The binder covered a mostly helical surface of the FAD assembly factor SdhE from Methylomicrobium, where exposed hydrophobic side chains and glycines lie beside a run of acidic residues.

Target sequence: MASQVLKNLKIYEVYIQYWDPDANDTFLLVGLRGWLHDHADELNVAQAKRLRATDEQVLQLVAQNYEETEDTVDLRLIAEIIKLRR

Starting minibinder, 65 residues: SDEQEEEIFKLLRKYFKVMKKKIPGDSKEEKKEKLEFQYNALSRLFPDYPEIQKLIAKLAEEALQ

Here is the predicted structure of the unmutated complex.
Amino acid sequence: MASQVLKNLKIYEVYIQYWDPDANDTFLLVGLRGWLHDHADELNVAQAKRLRATDEQVLQLVAQNYEETEDTVDLRLIAEIIKLRR
Amino acid sequence: SDEQEEEIFKLLRKYFKVMKKKIPGDSKEEKKEKLEFQYNALSRLFPDYPEIQKLIAKLAEEALQ
Repeated sequence: MASQVLKNLKIYEVYIQYWDPDANDTFLLVGLRGWLHDHADELNVAQAKRLRATDEQVLQLVAQNYEETEDTVDLRLIAEIIKLRR
Repeated sequence: SDEQEEEIFKLLRKYFKVMKKKIPGDSKEEKKEKLEFQYNALSRLFPDYPEIQKLIAKLAEEALQ
């Protein structure tokens, strides 16, 4: 059975891969990323690499998307958190 | 980094405003549960930033009212 940390990593990957500013549930993404931060020690090396790759994708989305809207605030907040941890 | 903290403060205020508006739930109790989950998870994203954690706690309290 897949662990909870792997399940939540996959959810994060899907949200970012198919990120849509018109989807109203993206605001829950901050909580998901926070959960992954709290459980990061449960990831193996390959999974940790996947988390970092997805974080880089977030940074690229924010850099490419210069429109600041109500629907992008969660993504921008996650981007600032990622920058703090680098 | 003072500039980065200021941007984070701005984004946090916006985030809780959006979250209060958009959080799904059929009852006040259900919305409260989801908000508390987000607040707790959000605080963990800033482990070394006590001023940010204080702002998050303040904003979450205001949003629950």

The binder's first helix ran along the target from E68 to L84, and its second lay across target V30 to D38. All structures and outcomes here were computed, so experiments might tell a different story. Each variant was made from the best design so far, called the template.

## Variant 1: Q38N, F46L

With Q38N in helix 2 and F46L in the following loop, the modelled interface improved greatly. The shorter amide at 38 kept the hydrogen bond to the backbone of target G31, while L46 stayed against target I81 and gave up L84. Binder Y15 also gained a hydrogen bond to the backbone of target T26. Smaller side chains may have let the helices settle better, though neither mutation was tested alone. This became the template.

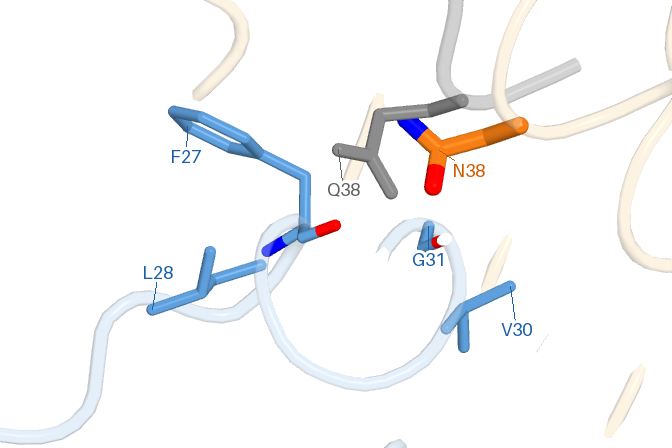
Q38N, with the old side chain in gray, the new one in orange, and target F27, L28, V30 and G31 in blue. Dashes in these pictures mark polar contacts in a single prediction; the description keeps to bonds found in a majority of the models.

## Variant 2: Y15N, L42I, L45Y

Y15N, L42I and L45Y made predicted binding far weaker. In the template, Y15 on helix 1 covered a target patch around V30, V73 and L77, while on helix 2, L42 met target V30 and L77, and L45 met G34, H37 and I81. The variant could not be placed reliably, so lost hydrophobic cover at 15 and crowding at 45 are only guesses.

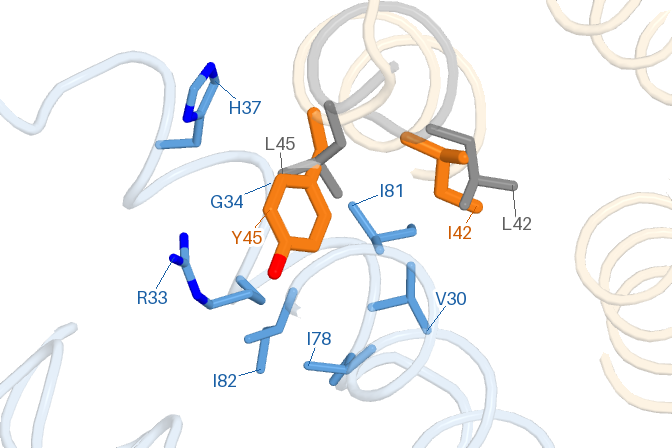
L45Y and L42I near target V30, G34, H37 and I81.

## Variant 3: Y15F, Q65A

Predicted binding was essentially unchanged by Y15F and Q65A, and the template stayed. Phenylalanine lost the hydrogen bond to target T26 but kept the tyrosine's packing, which suggests that the ring mattered more than its hydroxyl. Position 65, at the binder's C terminus, made no lasting contact either way.

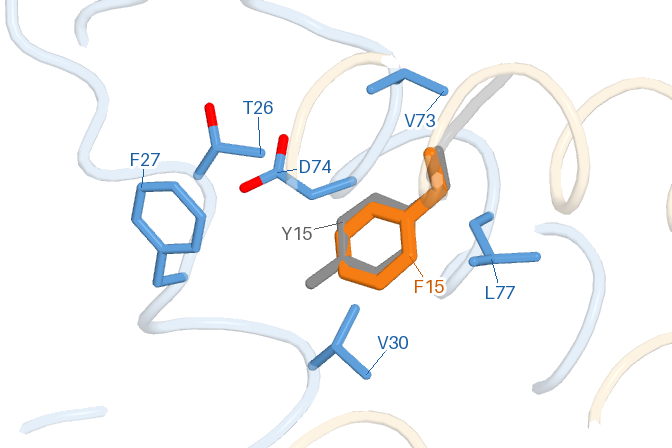
Y15F among target T26, V30, V73, D74 and L77.

## Variant 4: Y15E, R44N, Y49E

The modelled interface deteriorated with Y15E, R44N and Y49E. Binder E15 lost target T26 and V73 and brought a negative charge close to D74. N44 replaced a salt bridge to target D38 with a hydrogen bond, and loop residue 49 let go of target L84. Trading aromatic surface for carboxylates probably suited this acidic, partly hydrophobic site poorly.

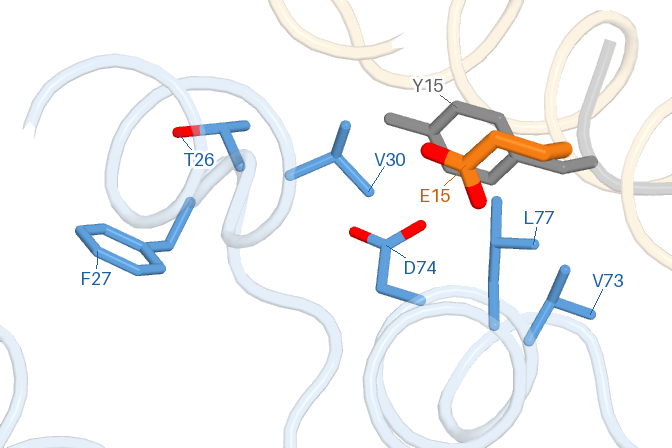
Y15E beside target V30, V73, D74 and L77.

## Variant 5: K10T, L45F

Combining K10T with L45F gave much weaker predicted binding. Threonine on helix 1 dropped the salt bridge to target E68. F45 reached more of the target, including R33 and I78, but binder Y15 lost target V73 and binder M19 lost target F27. The bulky ring may have shifted the binder, although the missing salt bridge could also be responsible.

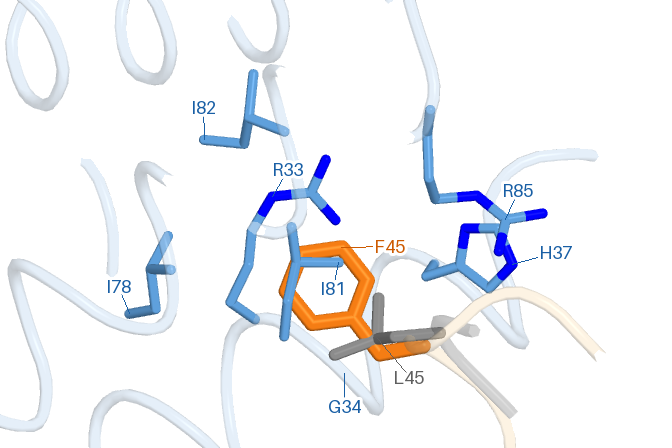
L45F with target R33, G34, H37, I78, I81 and R85.

## Variant 6: Q4N, L12R

Q4N and L12R, both in helix 1, weakened predicted binding sharply. Q4 had rested on target L84 and L12 on target L77, and the variant had no dependable binding pose. Forcing a charged arginine against a leucine seems the likelier cause, but the mutations were not separated.

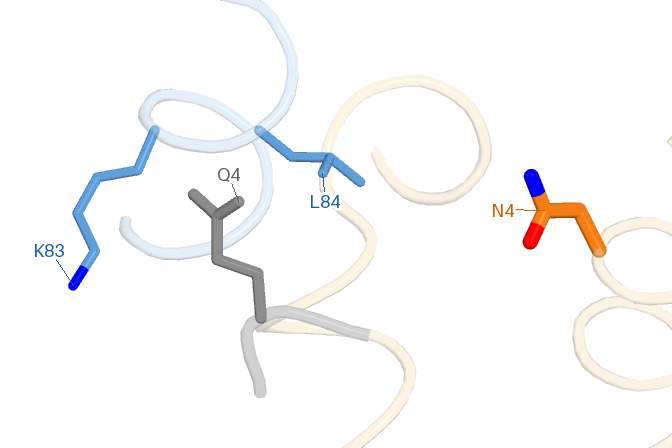
Q4N near target K83 and L84, with the variant overlaid on the template's pose.

## Variant 7: K22N, I52L

After K22N and I52L, predicted binding was weaker. K22, at the end of helix 1, had formed a salt bridge with target D71, which a short, neutral asparagine could not replace. New hydrogen bonds from binder Q4 to target E80 evidently did not compensate. Position 52 in helix 3 had no stable target contact, so the lost charge is the simpler explanation.

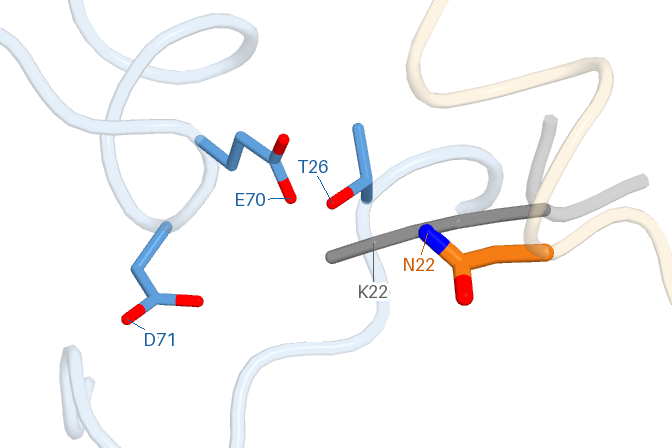
K22N alongside target T26, E70 and D71.

## Variant 8: K21V, R44D, P47Q

K21V, R44D and P47Q caused the modelled interface to deteriorate severely. No trustworthy pose emerged, leaving only the old contacts as clues. K21 had paired with target E70 and R44 with target D38, while loop residue P47 just grazed target R85. The mutations removed those positive charges, and an aspartate at 44 would be expected to repel target D38.

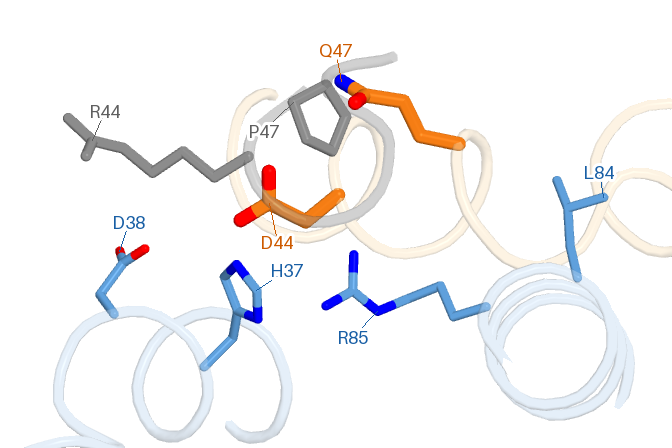
R44D and P47Q near target H37, D38, L84 and R85, with the variant overlaid on the template's pose.

## Variant 9: L11K, Y15F

Pairing L11K with Y15F weakened predicted binding. K11 kept the leucine's contacts with target R76, L77 and E80 and formed a salt bridge to E68, but binder K10 lost its own bridge to that residue. Since Y15F had been tolerated in variant 3, the lysine probably carried the cost, giving up hydrophobic character merely to take over a neighbor's partner.

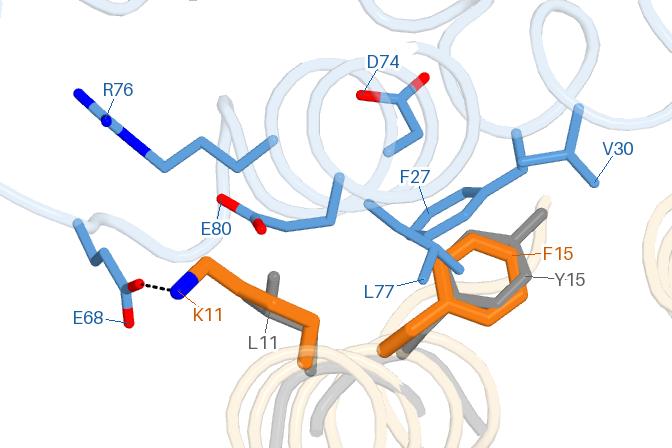
Y15F and L11K with target V30, E68, D74, R76, L77 and E80.

## Variant 10: L42N, L46M

Predicted binding became far weaker with L42N and L46M. L42 had sat against target V30 and L77, and L46 against target I81. The variant's placement was too uncertain to read new contacts, but a polar amide at 42 would plausibly be costly to bury between nonpolar side chains.

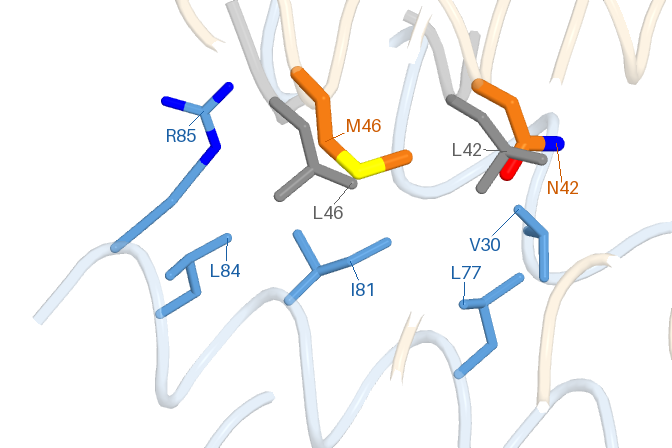
L42N and L46M near target V30, L77, I81 and L84.

## Variant 11: V18I, A41G, L45M

V18I, A41G and L45M improved the modelled interface. I18 on helix 1 held target E70 and V73 but left T26, and G41 only brushed target V30, G31 and G34. Flexible M45 kept the leucine's contacts and added target R33. Elsewhere, binder I8 gained target I81, and binder K34 and F37 gained target L28. Removing the methyl at 41 may have let helix 2 sit closer, but the credit belongs to the set, which became the new template.

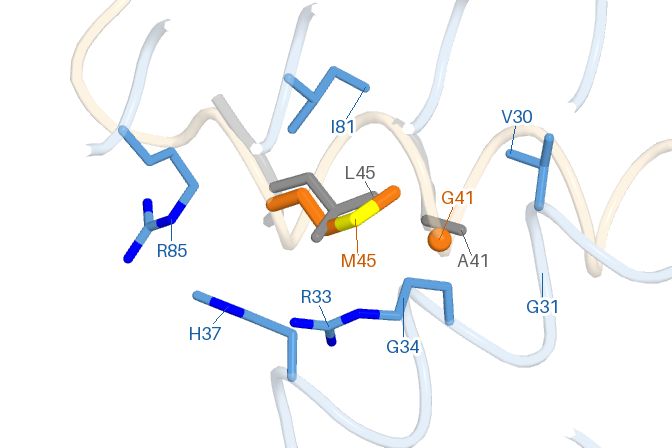
L45M and A41G facing target V30, G31, R33, G34, H37 and I81.

## Variant 12: E7G, K21Y, F37I

With E7G, K21Y and F37I, the modelled interface deteriorated badly. F37 on helix 2 had spread over target L28, G31, L32 and W35, whereas isoleucine scarcely reached G31. A flat ring probably suits the open surface that a glycine leaves. Y21 also lost the salt bridge to target E70, and G7 lost target E80 and may have loosened helix 1.

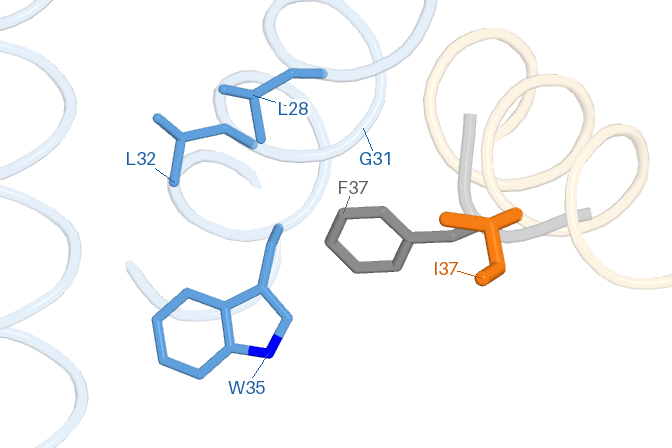
F37I opposite target L28, G31, L32 and W35.

## Variant 13: L11Y, K34Q

L11Y together with K34Q left predicted binding weaker. Y11 kept the leucine's partners and added a hydrogen bond to target E68, while Q34 on helix 2 moved from target L28 to bond with the backbone of F27. Binder F37, however, lost target L28 and L32. The new polar contacts may have been worth less than that hydrophobic packing.

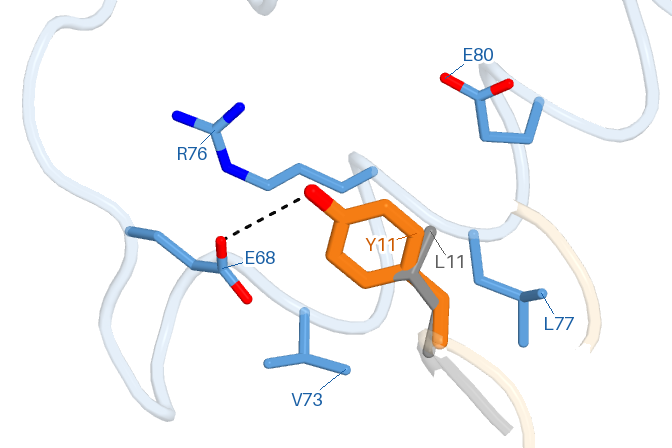
L11Y among target E68, R76, L77 and E80.

## Variant 14: L11Y, E36D

When L11Y came with E36D, predicted binding was again weaker. Y11 bonded to target E68 as before, binder Y15 lost target V73, and position 36 in helix 2 had no lasting target contact. The repeated result points toward tyrosine being too bulky or polar at 11, although it was never tested alone.

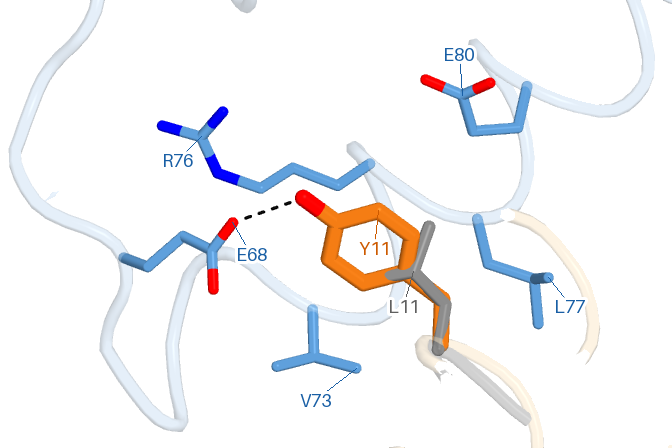
L11Y with target E68, V73, R76, L77 and E80.

## Variant 15: Q4M, I8L, L46I

The modelled interface deteriorated under Q4M, I8L and L46I. M4 still met target L84, and I46 still met target I81. The visible change was at position 8 on helix 1, where isoleucine had nestled against target E80, I81 and L84 and leucine made only glancing contact. The two are isomers, so side-chain shape may have mattered here.

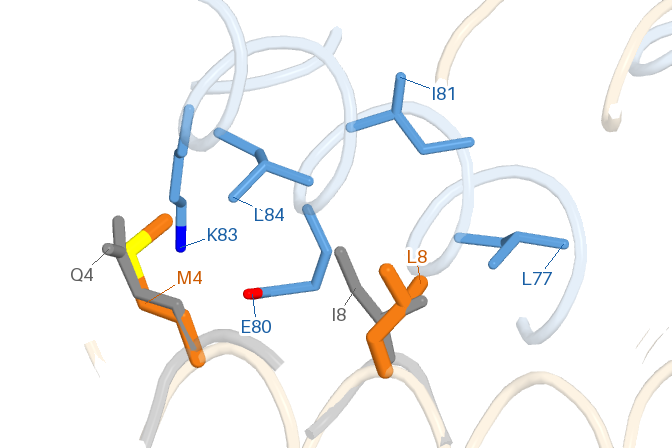
I8L and Q4M beside target L77, E80, I81 and L84.

## Variant 16: L46I, Y49M

The loop mutations L46I and Y49M made predicted binding much weaker. Each kept its target partner, I81 and L84 respectively, so their own contacts do not explain the result. Binder Q4 and I8 both lost target L84, however, and I8 also lost I81, suggesting that this loop helped position the start of helix 1.

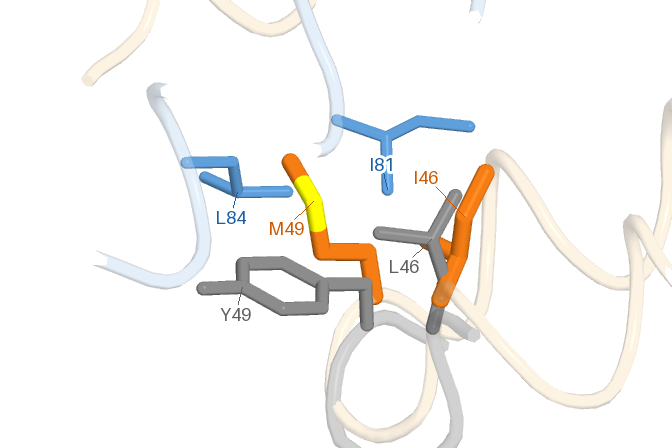
L46I and Y49M next to target I81 and L84.

## Variant 17: E7N, M45H

E7N and M45H left the modelled interface about level, so the template was kept. N7 removed a like-charge pairing with target E68 but retained little contact with E80. H45 reproduced the methionine's contacts, including the backbone hydrogen bond to target R85. Position 45 apparently tolerated a small polar ring, unless opposing effects cancelled.

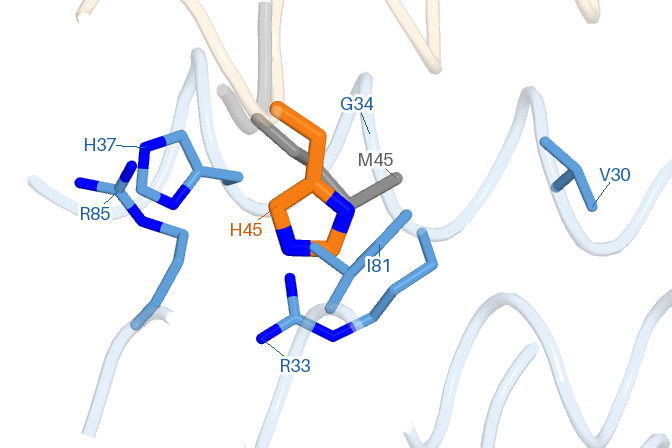
M45H among target R33, G34, H37, I81 and R85.

## Variant 18: E7L, F37M, L42A

Far weaker predicted binding followed E7L, F37M and L42A. L7 kept target E80 without the unfavorable charge, but M37 only skimmed target L28 and G31, and A42 lost target L77 and hardly reached V30. Thinning the hydrophobic face of helix 2 probably outweighed any electrostatic relief.

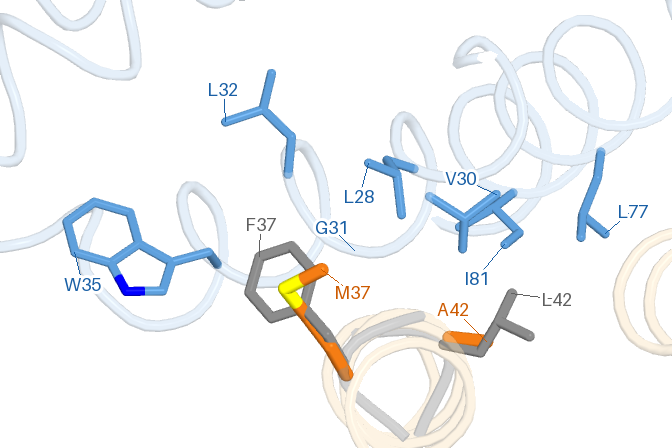
F37M and L42A with target L28, V30, G31, L32, W35 and L77.

## Variant 19: E7M, I18T, M19Y

E7M, I18T and M19Y, all in helix 1, made the modelled interface deteriorate greatly. M7 stayed on target E80, but the smaller, polar T18 lost target V73, and Y19 failed to keep the methionine's contact with target F27. Lost hydrophobic packing toward the end of this helix is a reasonable explanation.

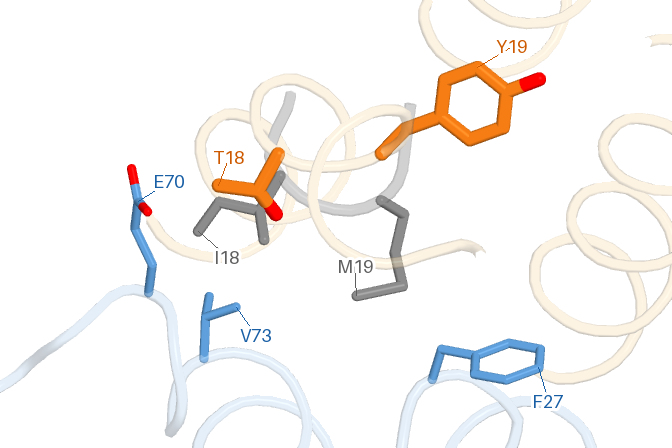
I18T and M19Y near target F27, E70 and V73.

## The final design and what the target favored

The best design was variant 11, carrying V18I, Q38N, A41G, L45M and F46L. Its interface was modelled with confidence, and its predicted binding was far stronger than that of the starting design.

Final sequence: SDEQEEEIFKLLRKYFKIMKKKIPGDSKEEKKEKLEFNYNGLSRMLPDYPEIQKLIAKLAEEALQ

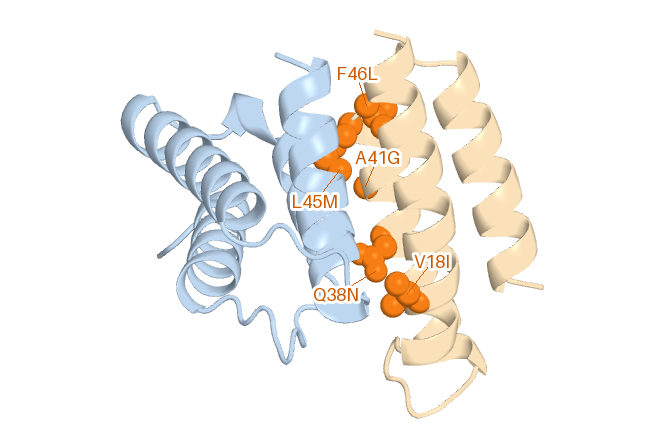
The final complex, with the target in pale blue, the binder in pale orange, and side chains that differ from the start as orange spheres.

Because mutations always came in groups, preferences at single positions remain inferences. On binder helix 1, the predictions favor a hydrophobic stripe along target V73, L77, I81 and L84: isoleucine at 8 and 18, leucine at 11 and 12, and tyrosine or phenylalanine at 15, with M19 reaching target F27. On helix 2 they favor F37 over target G31, a short amide at 38 for backbone hydrogen bonds, a tiny residue at 41, leucine at 42, and methionine or histidine at 45. Binder L46 and Y49 complete the cover of target I81 and L84.

Around that core, the predictions favor positive charges, with binder K10, K21, K22 and R44 facing target E68, E70, D71 and D38. They argue against removing those charges, placing acids near target D38 or D74, putting charged or small polar residues at binder 11, 12, 15 or 42, shrinking 37 or 42, and fitting large aromatic rings at 11 or 45, even when those rings add contacts.